# A nanobody against a bacterial DUF4258 domain-containing protein

The target, a bacterial DUF4258 domain-containing protein: MKIKFSFHAIERIKERGIEKSIIFDAIASPDKMETSSVKSDRFLFKKIYFNLQHKRDHLLIIVCEKEEDVLKVITIIDTSKISKHF

The starting nanobody, numbered sequentially along its chain: QVQLQESGGGLVQPGGSLRLSCAASGSIRSIFLQGWYRQTPGNQRELVATITSDGESNYADSLKGRFTISRENAENTVYLQMNSLKPEDTAIYYCKYILLTSSGELKNYWGQGTQVTVSS

Modelled complex:
Amino acid sequence: MKIKFSFHAIERIKERGIEKSIIFDAIASPDKMETSSVKSDRFLFKKIYFNLQHKRDHLLIIVCEKEEDVLKVITIIDTSKISKHF
Amino acid sequence: QVQLQESGGGLVQPGGSLRLSCAASGSIRSIFLQGWYRQTPGNQRELVATITSDGESNYADSLKGRFTISRENAENTVYLQMNSLKPEDTAIYYCKYILLTSSGELKNYWGQGTQVTVSS
């Protein structure tokens, strides 16, 4: 398996009601992809999307760790504070 | 270096079928995610489908069950089977890869695009 979701990430996605297609779109076509300054095997996939429930743009951040040939989704962050976190 | 080669686009009548292919070559260690996007003039690229290396597929919510993404295990190739095509499916279709290069870098690549035209 090359992409795995942690239990915490699955719980956060369900809690926020984010469709799987939006998650994979953020990984496949991010607006920005960064490495963590603290941990070099950690990657952030950032995607601005329109949140239908709140009727405004949100920033989705997919937090991943790379271990050899596996990309593990550790958690997601979903925030309306786009300029603060982008 | 990694190169993507798309094929299988073209002109088809409404109700017809096409199968798109996208093969990756070059210095690839492993593939994490493959996908298909489409774009009409004046619009942003929109998600069609993604597939993980272990075969989990996800589709854009707006698509009906007319499209199927698949992959070839040994050949670094992703496919999009498009059935019951409609004029609104007319677009340039792009493949997308998220992968690990042989040097260990996480990279993403877009294909060049292949035109699909659905018209009588």

All structures and binding effects described here were computed, not observed.

## CDR1 and CDR3 along the target surface

The first variant carried I31->G in CDR1, where the isoleucine only grazed target K2. Incorporating it was predicted to leave affinity about the same, and the starting design remained the baseline. G31 formed a backbone-to-backbone hydrogen bond with target M1, while binder F32 and T52 found new packing. However, binder R29 lost its salt bridge to target D69, and S30 and F32 each gave up a contact. The gains and losses may have cancelled.

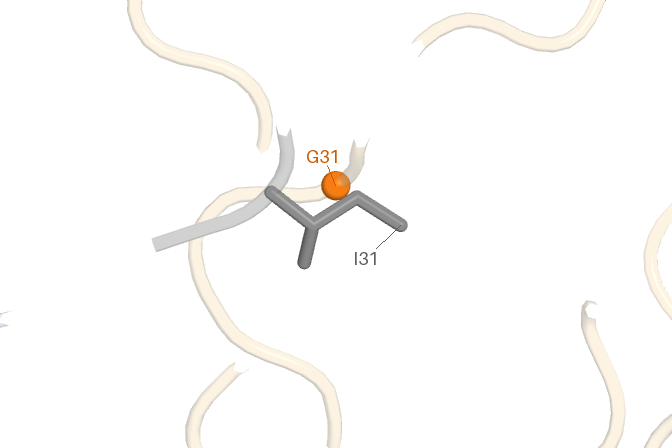
I31->G, with no target residue near enough to draw; close-ups show the old side chain in gray, the new one in orange and target residues in blue. Throughout, dashed lines are the polar contacts of just the one model drawn; the text counts only contacts that most of the models share.

I98->V shortened a CDR3 side chain that rested against target A28. Predicted affinity improved, and this variant became the baseline. Valine kept the contact, and binder K96 now packed against A28 as well. Removing one carbon may have let this part of the nanobody settle closer to the helical alanine.

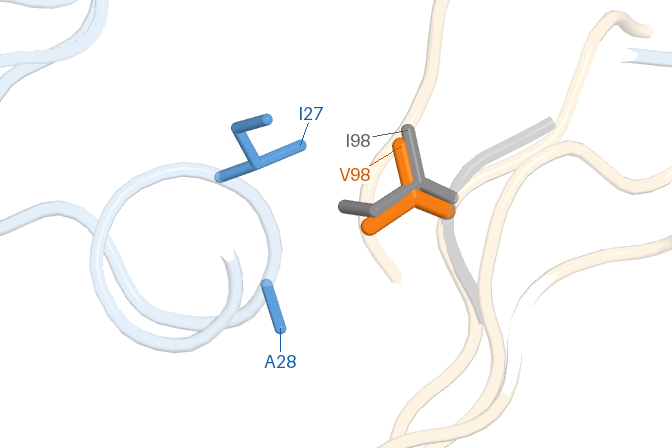
I98->V beside target I27 and A28.

S103->R replaced a CDR3 serine that had no consistent contact with the target. The modelled interaction suffered greatly, and the mutation was dropped. No reliable binding arrangement emerged, so contacts could not explain the loss. A long, positive side chain may have been unwelcome near target K66, or it may have disturbed the loop.

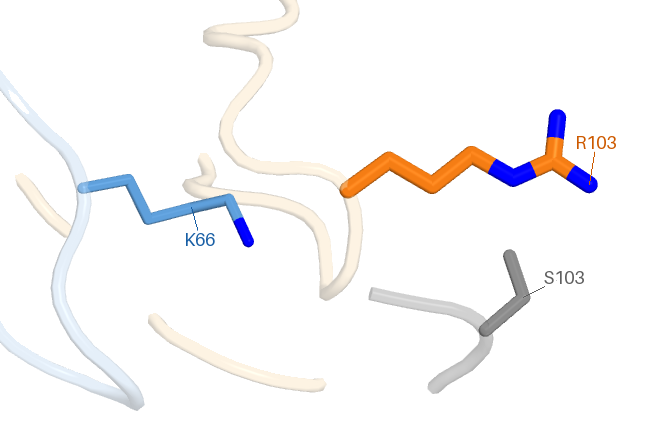
S103->R near target K66, with the variant overlaid on the baseline pose.

R29->S removed the CDR1 arginine that formed a salt bridge with target D69. The predicted change in binding was a large decrease, and arginine was retained. The variant could not be placed on the target with confidence. Serine has neither the reach nor the charge to replace that ion pair, although the first variant had lost the same bridge at no net cost, so this was probably only part of the explanation.

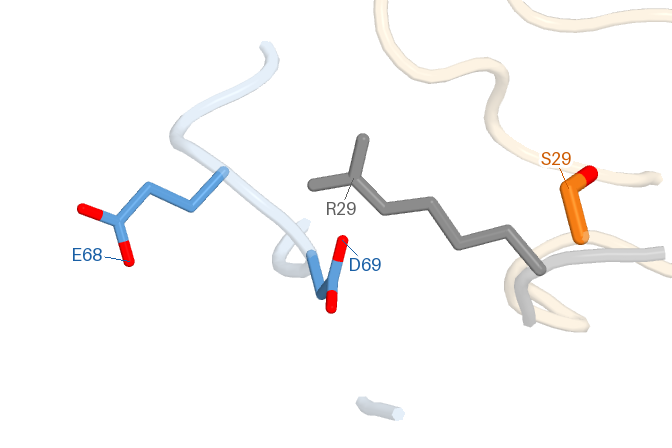
R29->S near target E68 and D69, with the variant superimposed on the baseline pose.

L33->Y altered a CDR1 leucine that lay against a hydrophobic patch made of target I3, F24, I27 and A28. This mutation sharply weakened predicted affinity and was set aside. The modelling found no dependable pose. A rigid ring with a polar tip was probably a poor fit for a space that suited leucine.

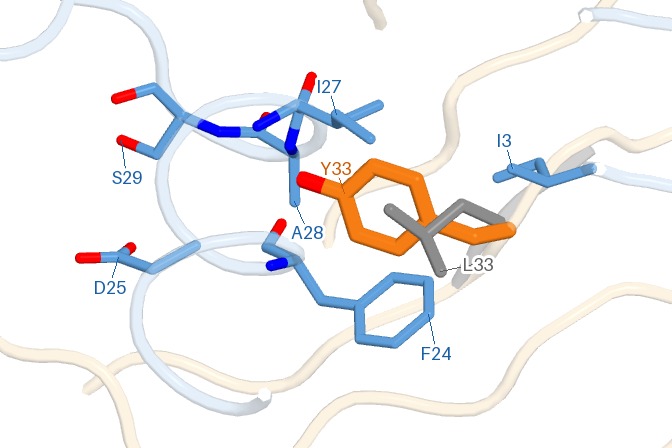
L33->Y among target I3, F24, I27 and A28, with the variant overlaid on the baseline pose.

## Paired positions across the loops

R29->K/S53->M changed both the CDR1 partner of target D69 and a CDR2 serine, which in this baseline touched target M1 and hydrogen-bonded to its backbone. The variant was expected to bind far less tightly than the baseline and was not kept. Its position on the target was uncertain. Lysine preserves charge but lacks arginine's broad hydrogen-bonding group, while methionine adds bulk and removes a hydroxyl. Either mutation, or both, could have been responsible.

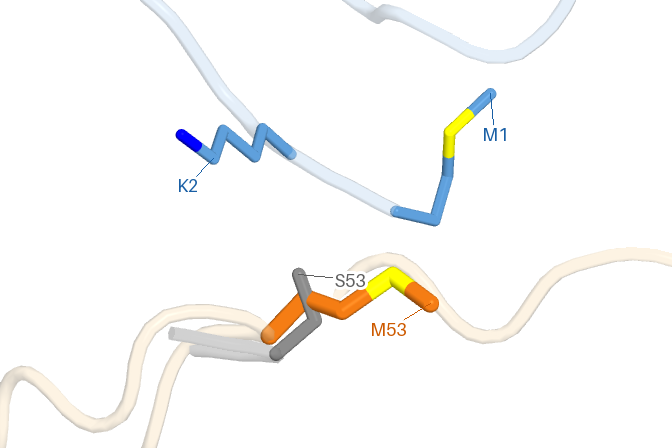
The S53->M half of the pair near target M1 and K2, with the variant laid over the baseline pose.

L33->I/V98->I changed the leucine on target I3, F24, I27 and A28, together with the valine on target A28. Incorporating the pair was predicted to reduce affinity greatly, so the baseline stood. No convincing complex was obtained. Because V98->I merely restored the starting residue, which had supported a bound pose, L33->I was the likelier cause. Isoleucine matches leucine in size but branches nearer the backbone. Taken with the tyrosine result, this suggested that shape mattered at binder position 33, beyond simple hydrophobicity.

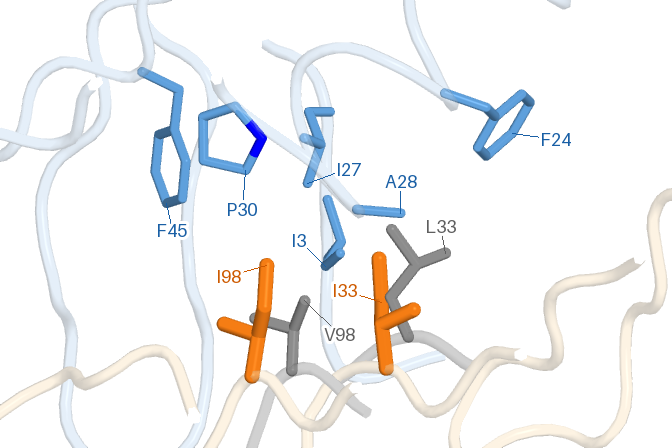
L33->I/V98->I near target I3, F24, I27 and A28.

## CDR3 and the end of the target helix

N108->Q lengthened a CDR3 amide that made only marginal contact with target I27, A28 and M33. Computed affinity for the target improved greatly, and the variant became the new baseline. Q108 hydrogen-bonded to the backbone of target I27 and packed against target P30. Binder L106 gained contacts with target M33 and L71, while V98 lost its packing on A28. Carbonyl groups at the end of a helix often lack partners, and the extra methylene probably brought the amide within reach of one.

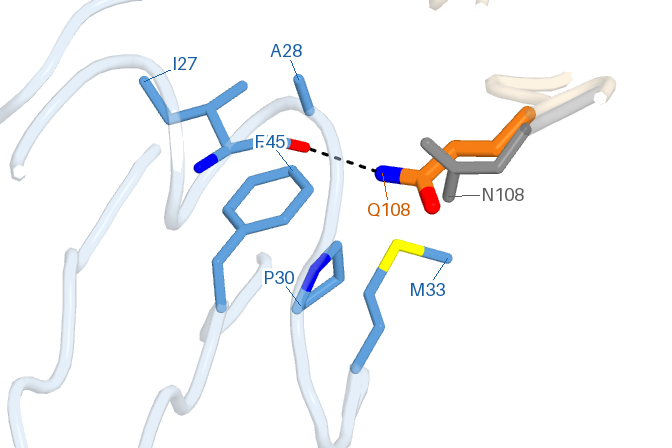
N108->Q beside target I27, A28, P30 and M33.

## CDR1 and CDR2 around the target's N-terminus

S53->L replaced the CDR2 serine, which now only brushed target M1 and K2. The predicted interaction suffered badly, and serine stayed. Leucine did pack against target K2, so the contacts alone did not account for the loss. A bulky nonpolar group may have hindered the loop's approach to the target's N-terminal segment.

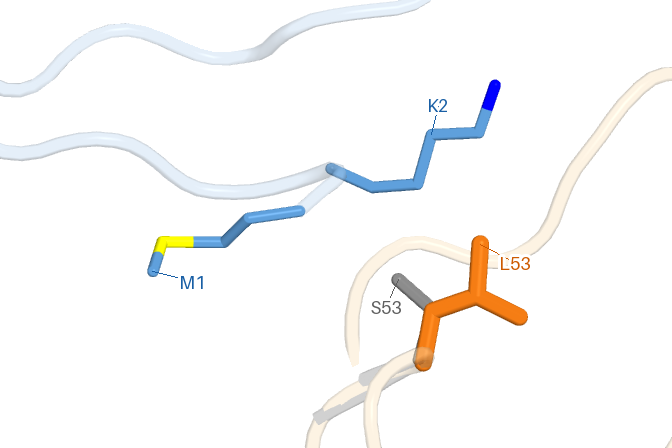
S53->L next to target M1 and K2.

R29->S was then tried in the baseline containing Q108, where the arginine still paired with target D69. The computed change in binding was again a large decrease, and the mutation was discarded. Once more there was no trustworthy pose. The gain in CDR3 apparently could not replace what arginine supplied to this version of CDR1.

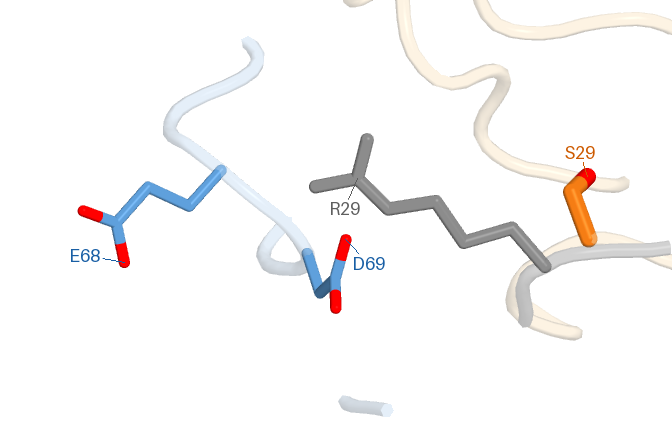
R29->S near target E68 and D69, with the variant overlaid on the pose of the Q108 baseline.

I31->G/F32->N changed neighbouring CDR1 residues. I31 had no lasting target contact, whereas F32 lay against target K2, I3, D69, V70 and L71. The pair improved predicted affinity and was carried forward as the baseline.

The nanobody shifted on the target, and binder G31, N32 and S53 all formed backbone-to-backbone hydrogen bonds with target M1. Framework Y37 gained a hydrogen bond to target S29, and T52 packed against target I3. In exchange, binder R29 lost its bridge to D69, and L33 left target F24 and I27. Glycine and asparagine tolerate unusual backbone angles, which may have helped the loop pair with the target's N-terminus. I31->G alone had been neutral in the starting design, but F32->N was never tested alone, so the gain could be assigned only to the pair.

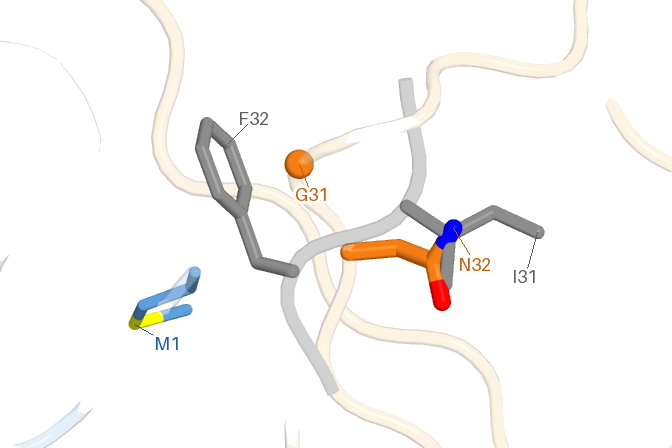
I31->G/F32->N beside target M1, with the previous binder laid onto the new pose.

S53->W replaced a serine that now packed against target M1 and made hydrogen bonds to its backbone. This variant was expected to bind less tightly than the baseline and was not adopted. Tryptophan lost those bonds and scarcely reached M1. Every larger residue tried at position 53 had appeared in a poorer variant, consistent with a need for a small side chain that lets the two backbones approach.

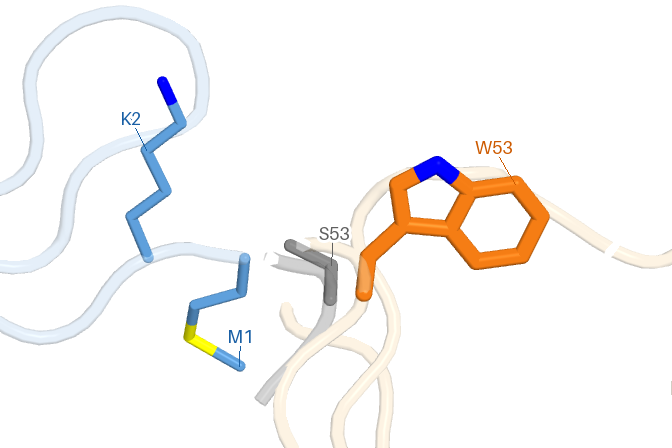
S53->W near target M1 and K2.

## CDR2 and CDR3 on the target's helix and strands

K96->M changed a lysine at the base of CDR3 that hydrogen-bonded to target S29 and to the backbone of target A28. Incorporating methionine was predicted to reduce affinity, and lysine was kept. M96 packed against A28, and binder Q108 picked up a hydrogen bond to that residue's backbone. However, the bond from binder Y37 to target S29 and the contact of L106 with target F45 disappeared. Methionine offers similar reach without a hydrogen-bond donor, which probably weakened the polar network at the helix end.

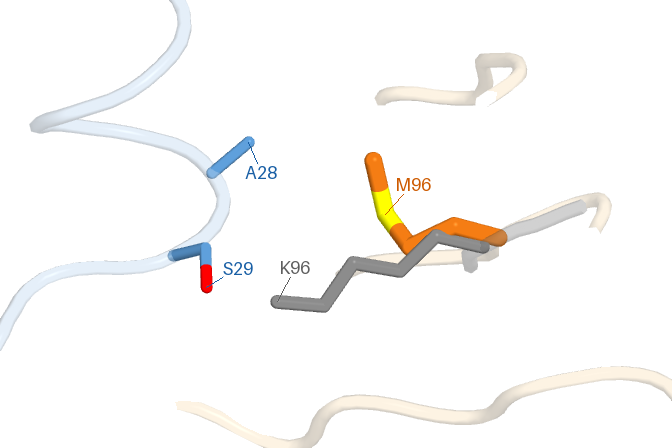
K96->M beside target A28 and S29.

N58->Y enlarged a CDR2 residue that lay against target K20 and F24. Predicted affinity fell steeply, leaving the baseline unchanged. Tyrosine touched the same two residues, so the contacts gave no clear explanation. The ring may have been too large to sit comfortably against this face of the helix.

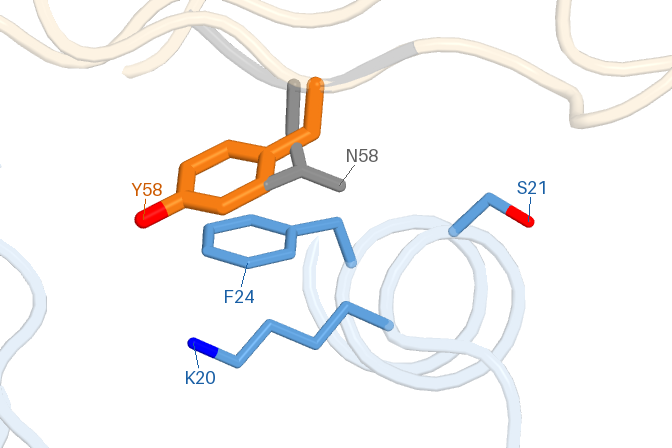
N58->Y against target K20, S21 and F24.

T52->S removed a methyl group from the CDR2 threonine that packed against target I3. The modelled interaction was essentially unaffected, and the baseline kept threonine. Serine made only faint contact with target M1 and I3, suggesting that the lost packing had contributed little.

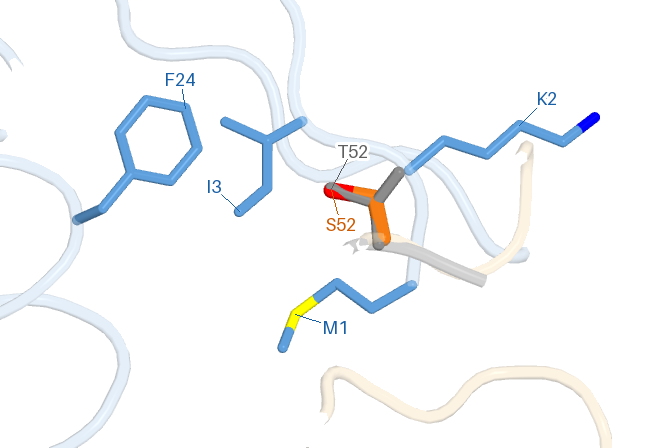
T52->S near target M1, K2, I3 and F24.

L106->I changed a CDR3 leucine resting on target P30, M33 and F45. The predicted change in binding was a decrease, and leucine remained. Isoleucine kept M33 and F45 but exchanged P30 for target F43, while binder Q108 packed against P30. Binder Y37 and K96 both lost their hydrogen bonds to target S29, and L100 lost contact with target M33. Moving the branch point probably displaced the loop enough to disturb these neighbours.

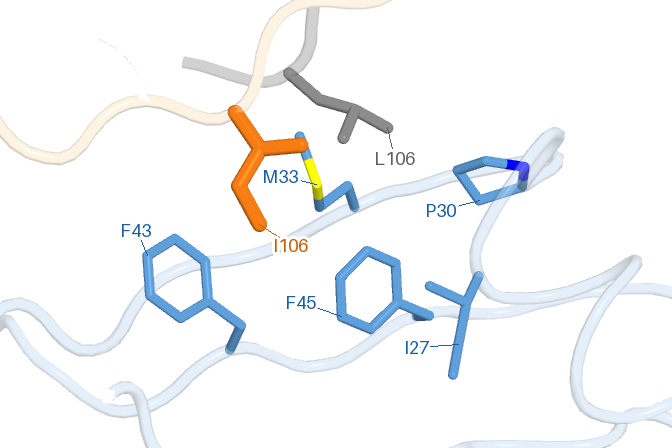
L106->I among target P30, M33, F43 and F45.

## The interface as a whole

The best design carried I31->G/F32->N/I98->V/N108->Q. It had a confidently modelled interface and was predicted to bind far better than the starting nanobody.

Its sequence: QVQLQESGGGLVQPGGSLRLSCAASGSIRSGNLQGWYRQTPGNQRELVATITSDGESNYADSLKGRFTISRENAENTVYLQMNSLKPEDTAIYYCKYVLLTSSGELKQYWGQGTQVTVSS

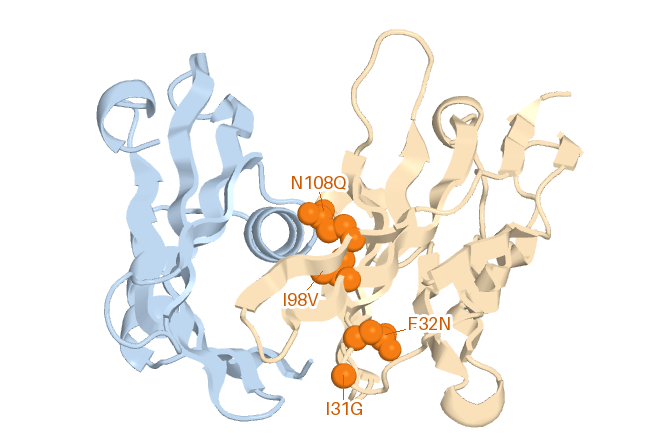
The whole final complex, with the target in pale blue, the binder in pale orange and side chains that differ from the start as orange spheres.

The predictions favored backbone pairing with target M1, supplied by binder G31, N32 and a small residue at 53. Beside this, binder D54 formed a salt bridge with target K4. At the helix end, target A28 and S29 called for hydrogen-bond donors, provided by binder K96 and Y37, with Y37 also bonding to target D25. Valine was preferred at binder position 98. Glutamine at 108 gave the largest predicted gain, although its contacts were no longer evident after the pose shifted.

The nonpolar surfaces favored leucine: binder L33 on target M1, I3 and A28, and L106 on target P30, M33 and F45. Binder L47 and L100 added packing but were never varied. Against target K20 and F24, the compact N58 was preferred to tyrosine, while position 52 accepted threonine or serine.

The predictions argued against bulk at binder positions 33, 53 and 58, isoleucine in place of L33 or L106, removal of the donor at 96, and arginine at 103. They also favored keeping binder R29, with the caution that it was varied only before the pose shifted and its salt bridge was absent from the best design.